User: The target, a bacterial cache domain-containing protein, has this sequence: MNKAADLINRKGKEAFQEFRVKGSEWFHGTTYLFVYDMNSKVLLNPAFPAREGTMVTGQKDANGKLFHDALIETAADKGSGWVDYMFPKPGQSTPSHKWTYVKSVKIDGEAGLVGSGFYPD
The starting nanobody has this one: QVQLQESGGGLVQAGGSLRLSCVASGRTFDLEYFVWFRQAPGKERKFVAAIREESAAYAESVKGRFTISRDNAKNTVHLQMNSLKPEDTAVYYCHSTAGFGRYDYWGKGTQVTVSS

Predicted structure:
């Protein structure tokens, strides 16, 4: 996580090209990086590319949790932390329990977050 | 080139406490987070707690009773287990990863047995 955040802080959106490469250190199995700005816009999601550019404010997981908002609040208020929620594994549509760690970053001078998680089952 | 070694398991009566340790050795500078899992006989491995930097996450079944902590100077992660119950009986495994799961490291486990 620190290496990814450092790349984003130094290179901005240019860092995203590396994060999209399947089989790389950044995208492996069910592990990938995602990036939001602080206005709830998805800037990067290589596992679910159709989500990029969408606004996610107010969206709920399968249990009714406002998890995108929780991720943004955690990064904004604490700088980093864990959030759990229901989300599909890459290539699947059925939600699974996920623990995500988010960290605040600057993306070309603007506030955002980078996240990655794991599915504990 | 990373080895994880658990210690601190044992037999304890219900309501008691144990402190597990996981010492990482070898090329540890890329290890960003640690996870404790546990596995009861004949059951699937279950998530217990995770720590990354100063932030911790807990399974609901252990929240408020267990505390995960990290000593970066000693490359050691601890699991303080309080108010132990018979259902906490399991082998506890330390896990860490590098390269976003590309390199998985597991300890051999330490047995925790909680008598009623």
């Amino acid at each position: 996580m620190n290496k990814a955040a450092d790349l984003i802080n130094r290179k901005g959106k240019e860092a995203f090209q590396e994060f999209r490469v399947k089989g790389s250190e950044w995208f492996h199995g069910t592990t990938y990086l995602f990036v939001y700005d602080m206005n709830s816009k998805v800037l990067l999601n290589p596992a679910f590319p159709a989500r990029e550019g969408t606004m996610v404010t107010g969206q709920k997981d399968a249990n009714g949790k406002l998890f995108h908002d929780a991720l943004i609040e955690t990064a904004a208020d604490k700088g980093s932390g864990w959030v759990d929620y229901m989300f599909p594994k890459p290539g699947q549509s059925t939600p699974s329990h996920k623990w995500t760690y988010v960290k605040s970053v600057k993306i070309d001078g603007e506030a955002g977050l980078v996240g990655s998680g794991f599915y504990p089952d | 080139q990373v080895q994880l070694q658990e210690s601190g398991g044992g037999l304890v009566q219900a309501g008691g406490s144990l402190r597990l340790s996981c010492v990482a050795s070898g090329r540890t500078f890329d290890l960003e987070y640690f996870v404790w899992f546990r596995q009861a006989p004949g059951k699937e491995r279950k998530f217990v707690a995770a720590i990354r930097e100063e932030s911790a996450a807990y399974a609901e079944s252990v929240k408020g009773r267990f505390t995960i902590s990290r000593d970066n100077a000693k490359n050691t992660v601890h699991l303080q287990m309080n108010s132990l119950k018979p259902e906490d009986t399991a082998v506890y495994y330390c896990h860490s990863t590098a390269g976003f799961g590309r390199y998985d490291y597991w300890g051999k486990g330490t047995q925790v047995t909680v008598s009623s």
Where do they meet?

Expert: Numbering sequentially along each chain, the nanobody's CDR2 and framework F47 face target strands bearing W82, W99, Y101, K103 and F118. Its CDR3 reaches target E25, W26, H28, T31 and L33. All structures and binding effects here are computed predictions, not experimental measurements.

User: The first step is E53Y. In CDR2, E53 hydrogen-bonds to target N2 and Y101 and forms a salt bridge with K103. How does the variant rank against the start?

Expert: Below it in predicted binding. No reliable pose emerges, but tyrosine is bulkier and lacks the charge to pair with target K103, which may explain the loss.

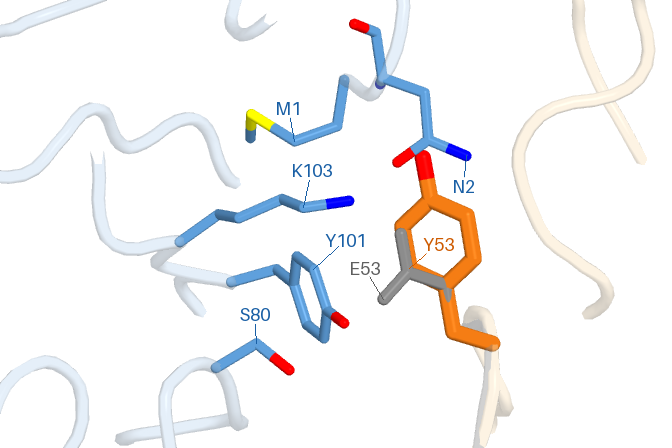
E53Y, overlaid on the earlier pose near target N2, Y101 and K103, with the old side chain gray, the new one orange and target residues blue. Dashes in these pictures mark polar contacts in a single prediction; the text goes by what most predictions agree on, which may be fewer bonds.

User: In CDR3, F100 rests against target E25, W26, T31 and L33. Does F100I gain or lose affinity?

Expert: It is predicted to lose affinity, and its placement is uncertain. Isoleucine branches close to the backbone and may fit this patch poorly.

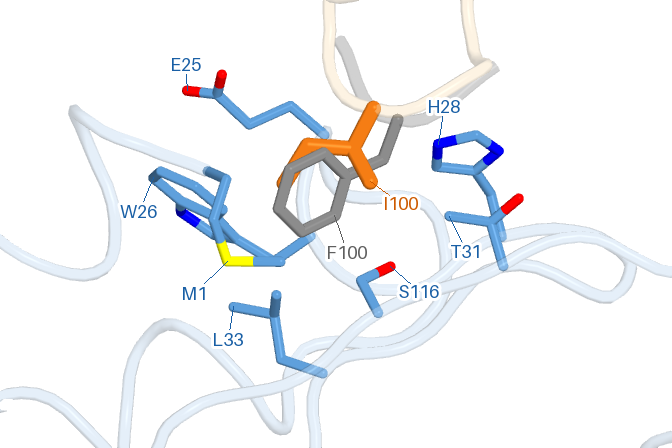
F100I beside target E25, W26, T31 and L33.

User: E32 in CDR1 has no consistent target contact. What change is expected from E32R?

Expert: A large predicted decrease, again without a dependable pose. The contacts don't explain it, though reversing the charge near the target's N-terminus and K3 could cause repulsion.

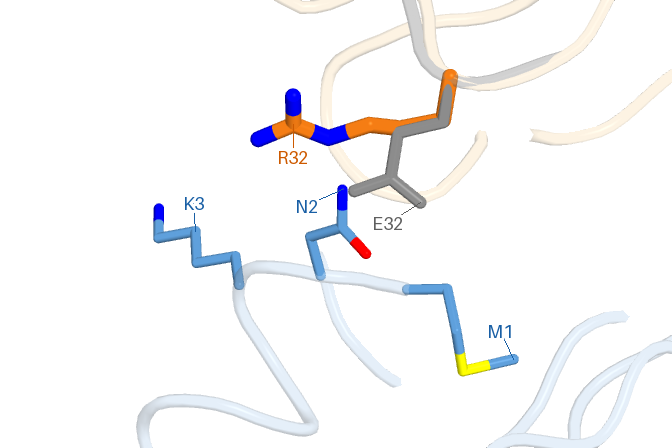
E32R, overlaid on the earlier pose near target M1, N2 and K3.

User: S55 in CDR2 makes a backbone hydrogen bond to target W82. Where does S55D rank?

Expert: Far above the start in predicted binding, making it the best design so far. D55 keeps that bond, adds hydrogen bonds to target S80 and Y101, and lies against G81 and Y101. Its carboxylate probably suits those two hydroxyls. Binder Y33 also gains contact with target W82, while binder A50 leaves target F118 and binder E53 loses its bond to target Y101.

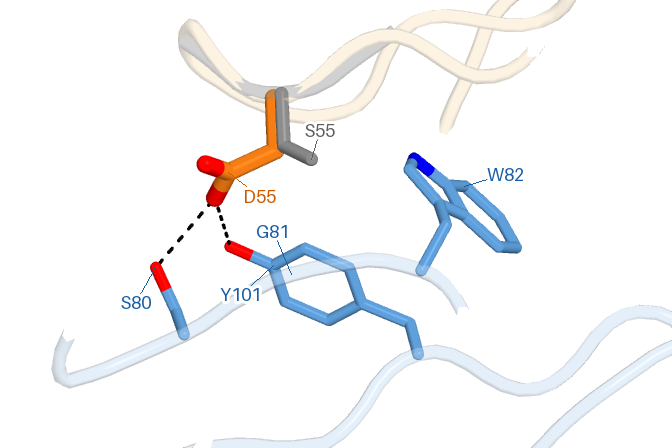
S55D with target S80, G81, W82 and Y101.

User: With D55 in place, does F100H gain or lose? The ring now touches target E25, W26, T31, Y32 and L33.

Expert: It loses predicted affinity. Histidine hydrogen-bonds to target E25 and, through the backbone, to H28 and T31, but no longer touches Y32 or L33. Polar bonds apparently don't replace the hydrophobic contact.

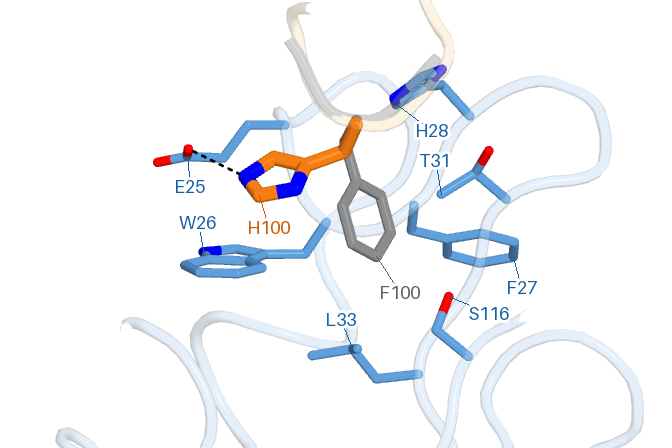
F100H among target E25, W26, H28, T31 and L33.

User: Y33 in CDR1 sits against target W82 and F118. What is expected of Y33I?

Expert: A decrease in modelled affinity. Isoleucine touches the same two residues, so the contacts alone give no reason. A broad ring may cover these aromatics better.

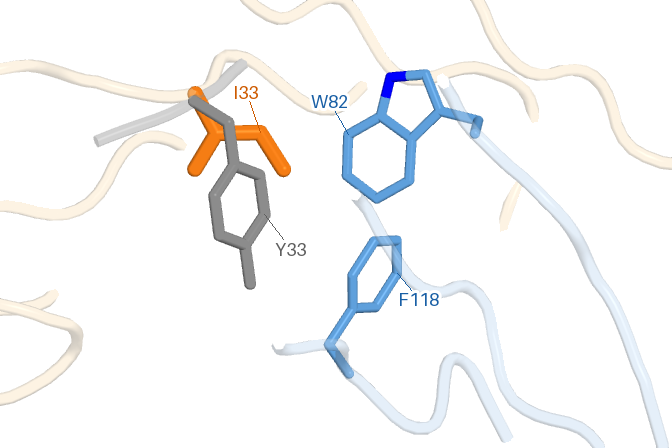
Y33I against target W82 and F118.

User: R52 in CDR2 touches target M1, W82 and Y101. How does R52A rank against the best design so far?

Expert: Above it in predicted binding, so A52 is carried forward. Alanine still touches target W82 and Y101. Binder A50 now meets target W82 and F118, and binder E32 bonds to target M1's backbone, although binder R102 loses a bond to target S24. Removing a long, charged side chain may let the surfaces settle together.

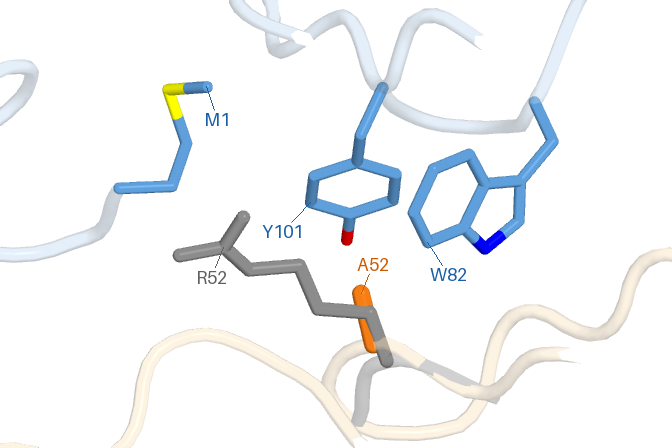
R52A near target M1, W82 and Y101.

User: R102 in CDR3 leans on target H28. Does R102T gain or lose?

Expert: It loses, according to the prediction. Threonine also touches target H28, leaving the cause unclear. Arginine's reach, or its charge near target E25, may matter.

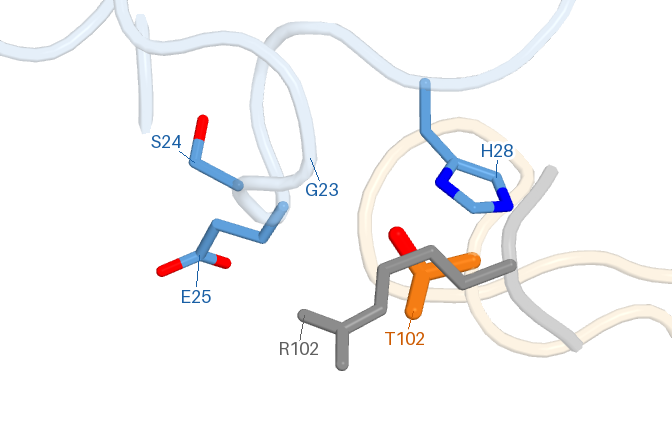
R102T near target E25 and H28.

User: This step combines A50V and F100L. A50 in CDR2 touches target W82 and F118, while F100 touches target E25, W26, T31, L33 and S116. What change is expected?

Expert: An increase in predicted affinity, and both mutations are kept. V50 retains alanine's partners. L100 touches target M1, W26 and L33, with a backbone hydrogen bond to T31. Binder E32 loses its bond to target M1, and binder V35 its contact with target F118. Valine may fill more space, and leucine may fit where isoleucine and histidine fared poorly, but neither mutation can be credited separately.

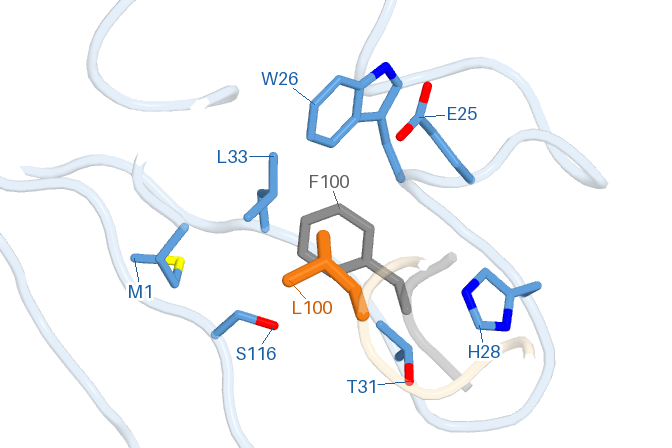
F100L among target M1, W26, T31 and L33.

User: A57 in CDR2 lies against target W82 and W99. Where does A57G rank?

Expert: Higher in predicted binding, so it becomes the best design so far. Glycine only grazes the tryptophans, while binder V35 regains target F118. Losing the methyl group may ease crowding or let the backbone adjust.

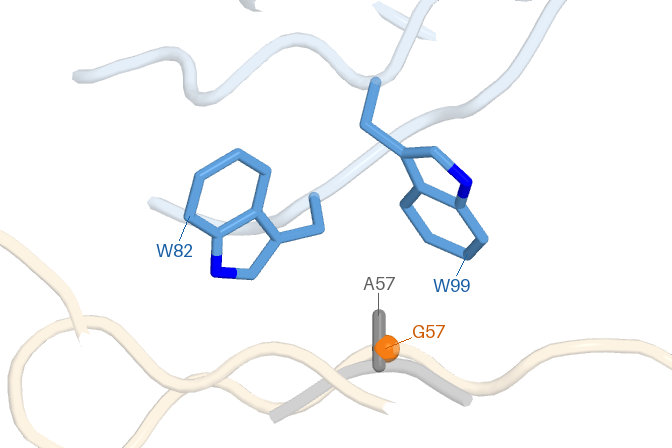
A57G beside target W82 and W99.

User: D55 hydrogen-bonds to target S80 and Y101 and, by its backbone, to W82. Does reverting with D55S gain or lose?

Expert: It loses predicted affinity, so aspartate stays. Serine touches target G81 and bonds to W82, but gives up S80 and Y101. That supports those two bonds as the source of aspartate's advantage.

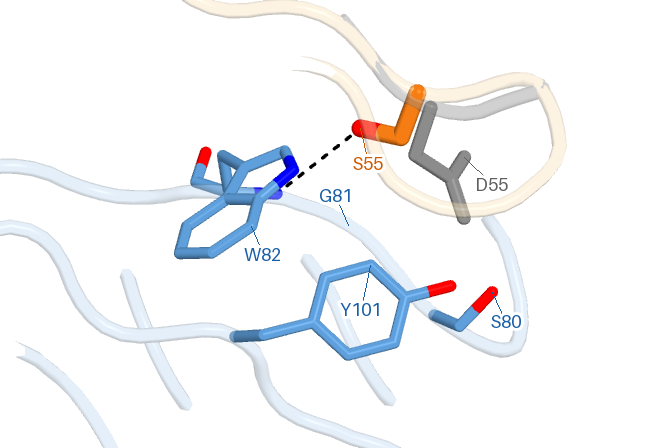
D55S with target S80, G81, W82 and Y101.

User: G99 in CDR3 makes a backbone hydrogen bond to target H28. What is expected of G99T?

Expert: No predicted change to speak of, so glycine remains. Threonine keeps the bond and touches target E25, and binder L100 settles against target T31. These additions seem to contribute little.

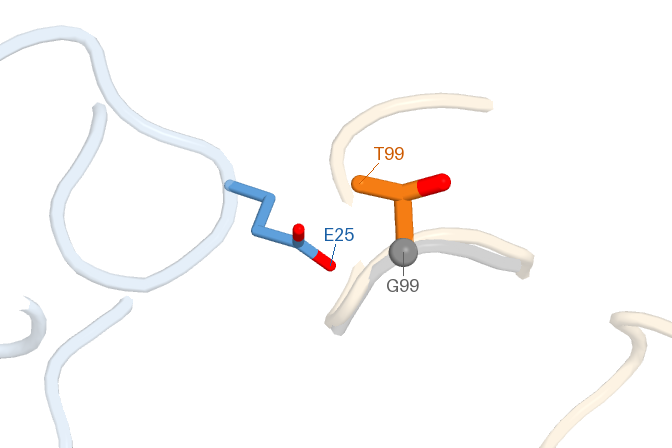
G99T beside target E25.

User: Y58 in CDR2 just brushes target W99. How does Y58F rank?

Expert: About level with the best design so far in predicted binding, and it isn't adopted. Phenylalanine makes the same faint contact, suggesting the hydroxyl matters little.

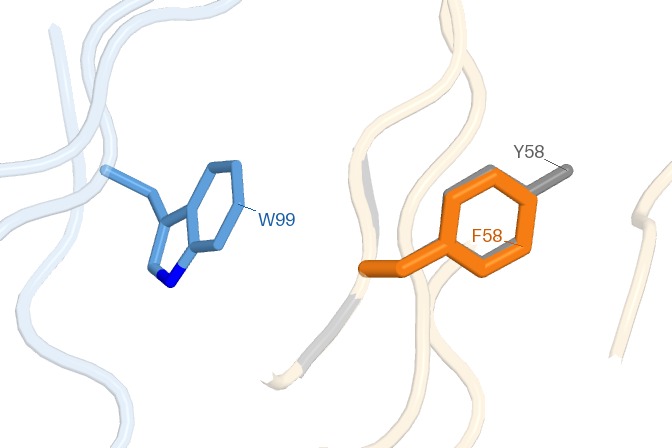
Y58F near target W99.

User: Does G99R gain or lose, given glycine's backbone bond to target H28?

Expert: Neither, in the prediction, so it isn't kept. Arginine only skims target E25 and H28, and the backbone bond is absent, which suggests that bond is dispensable.

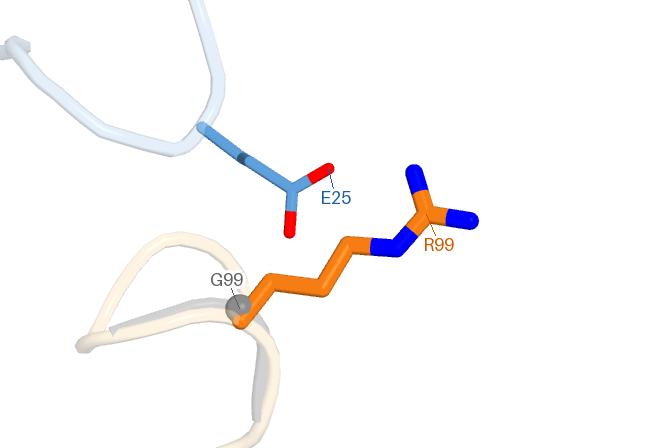
G99R beside target E25.

User: I51 in CDR2 has only a glancing contact with target W82. What is expected of I51L?

Expert: Essentially no change in modelled affinity, so isoleucine stays. Leucine is equally peripheral. Binder E53 loses its salt bridge to target K103 without evident cost, so that bridge alone may not explain the E53Y result.

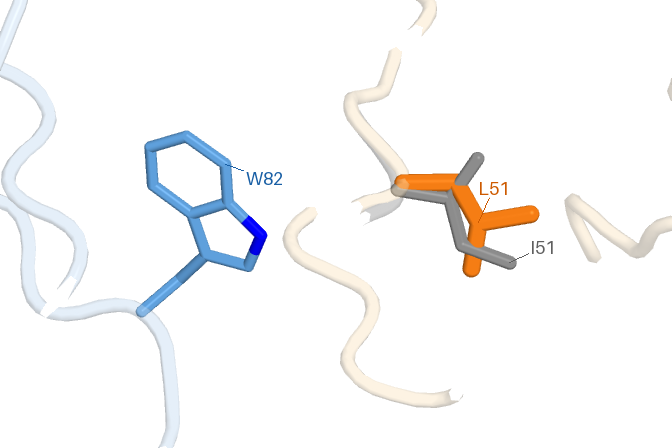
I51L near target W82.

User: Where does G99K rank, again replacing the glycine bonded to target H28?

Expert: Level in predicted binding, so glycine stays. Lysine keeps the backbone bond and forms a salt bridge with target E25, while binder L100 gains contact with target T31. Lysine also approaches the like charge of target K3, which could offset the bridge, though this position seems broadly indifferent.

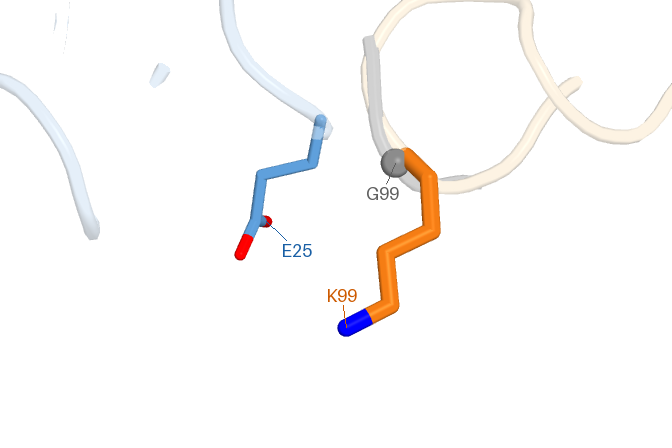
G99K beside target E25.

User: Which design is best overall?

Expert: The one carrying A50V, R52A, S55D, A57G and F100L. Its predicted binding is far better than the start's, and its modelled interface is confident. Its sequence is: QVQLQESGGGLVQAGGSLRLSCVASGRTFDLEYFVWFRQAPGKERKFVAVIAEEDAGYAESVKGRFTISRDNAKNTVHLQMNSLKPEDTAVYYCHSTAGLGRYDYWGKGTQVTVSS

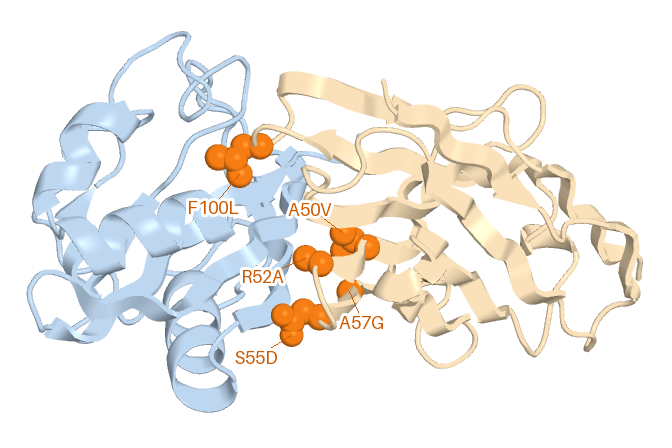
The final complex, with the target pale blue, the binder pale orange and side chains that differ from the start as orange spheres.

User: What does this target want from a binder?

Expert: The predictions favor hydrophobic cover for target W82, W99, F118 and P120, supplied by binder Y33, V35, F37, F47 and V50, with small side chains at binder 52 and 57. The clearest preference is aspartate at binder 55, bonding to target S80 and Y101. They also favor keeping binder E32 near the target's N-terminus, E53 by target N2 and K103, and R102 against target H28.

Binder 100 appears to need a well-shaped hydrophobic side chain against target W26 and L33, with leucine tested only alongside V50. Binder 51, 58 and 99 tolerate the substitutions tried. The predictions argue against arginine at binder 32 or 52, isoleucine at 33, tyrosine at 53, threonine at 102, and isoleucine or histidine at 100.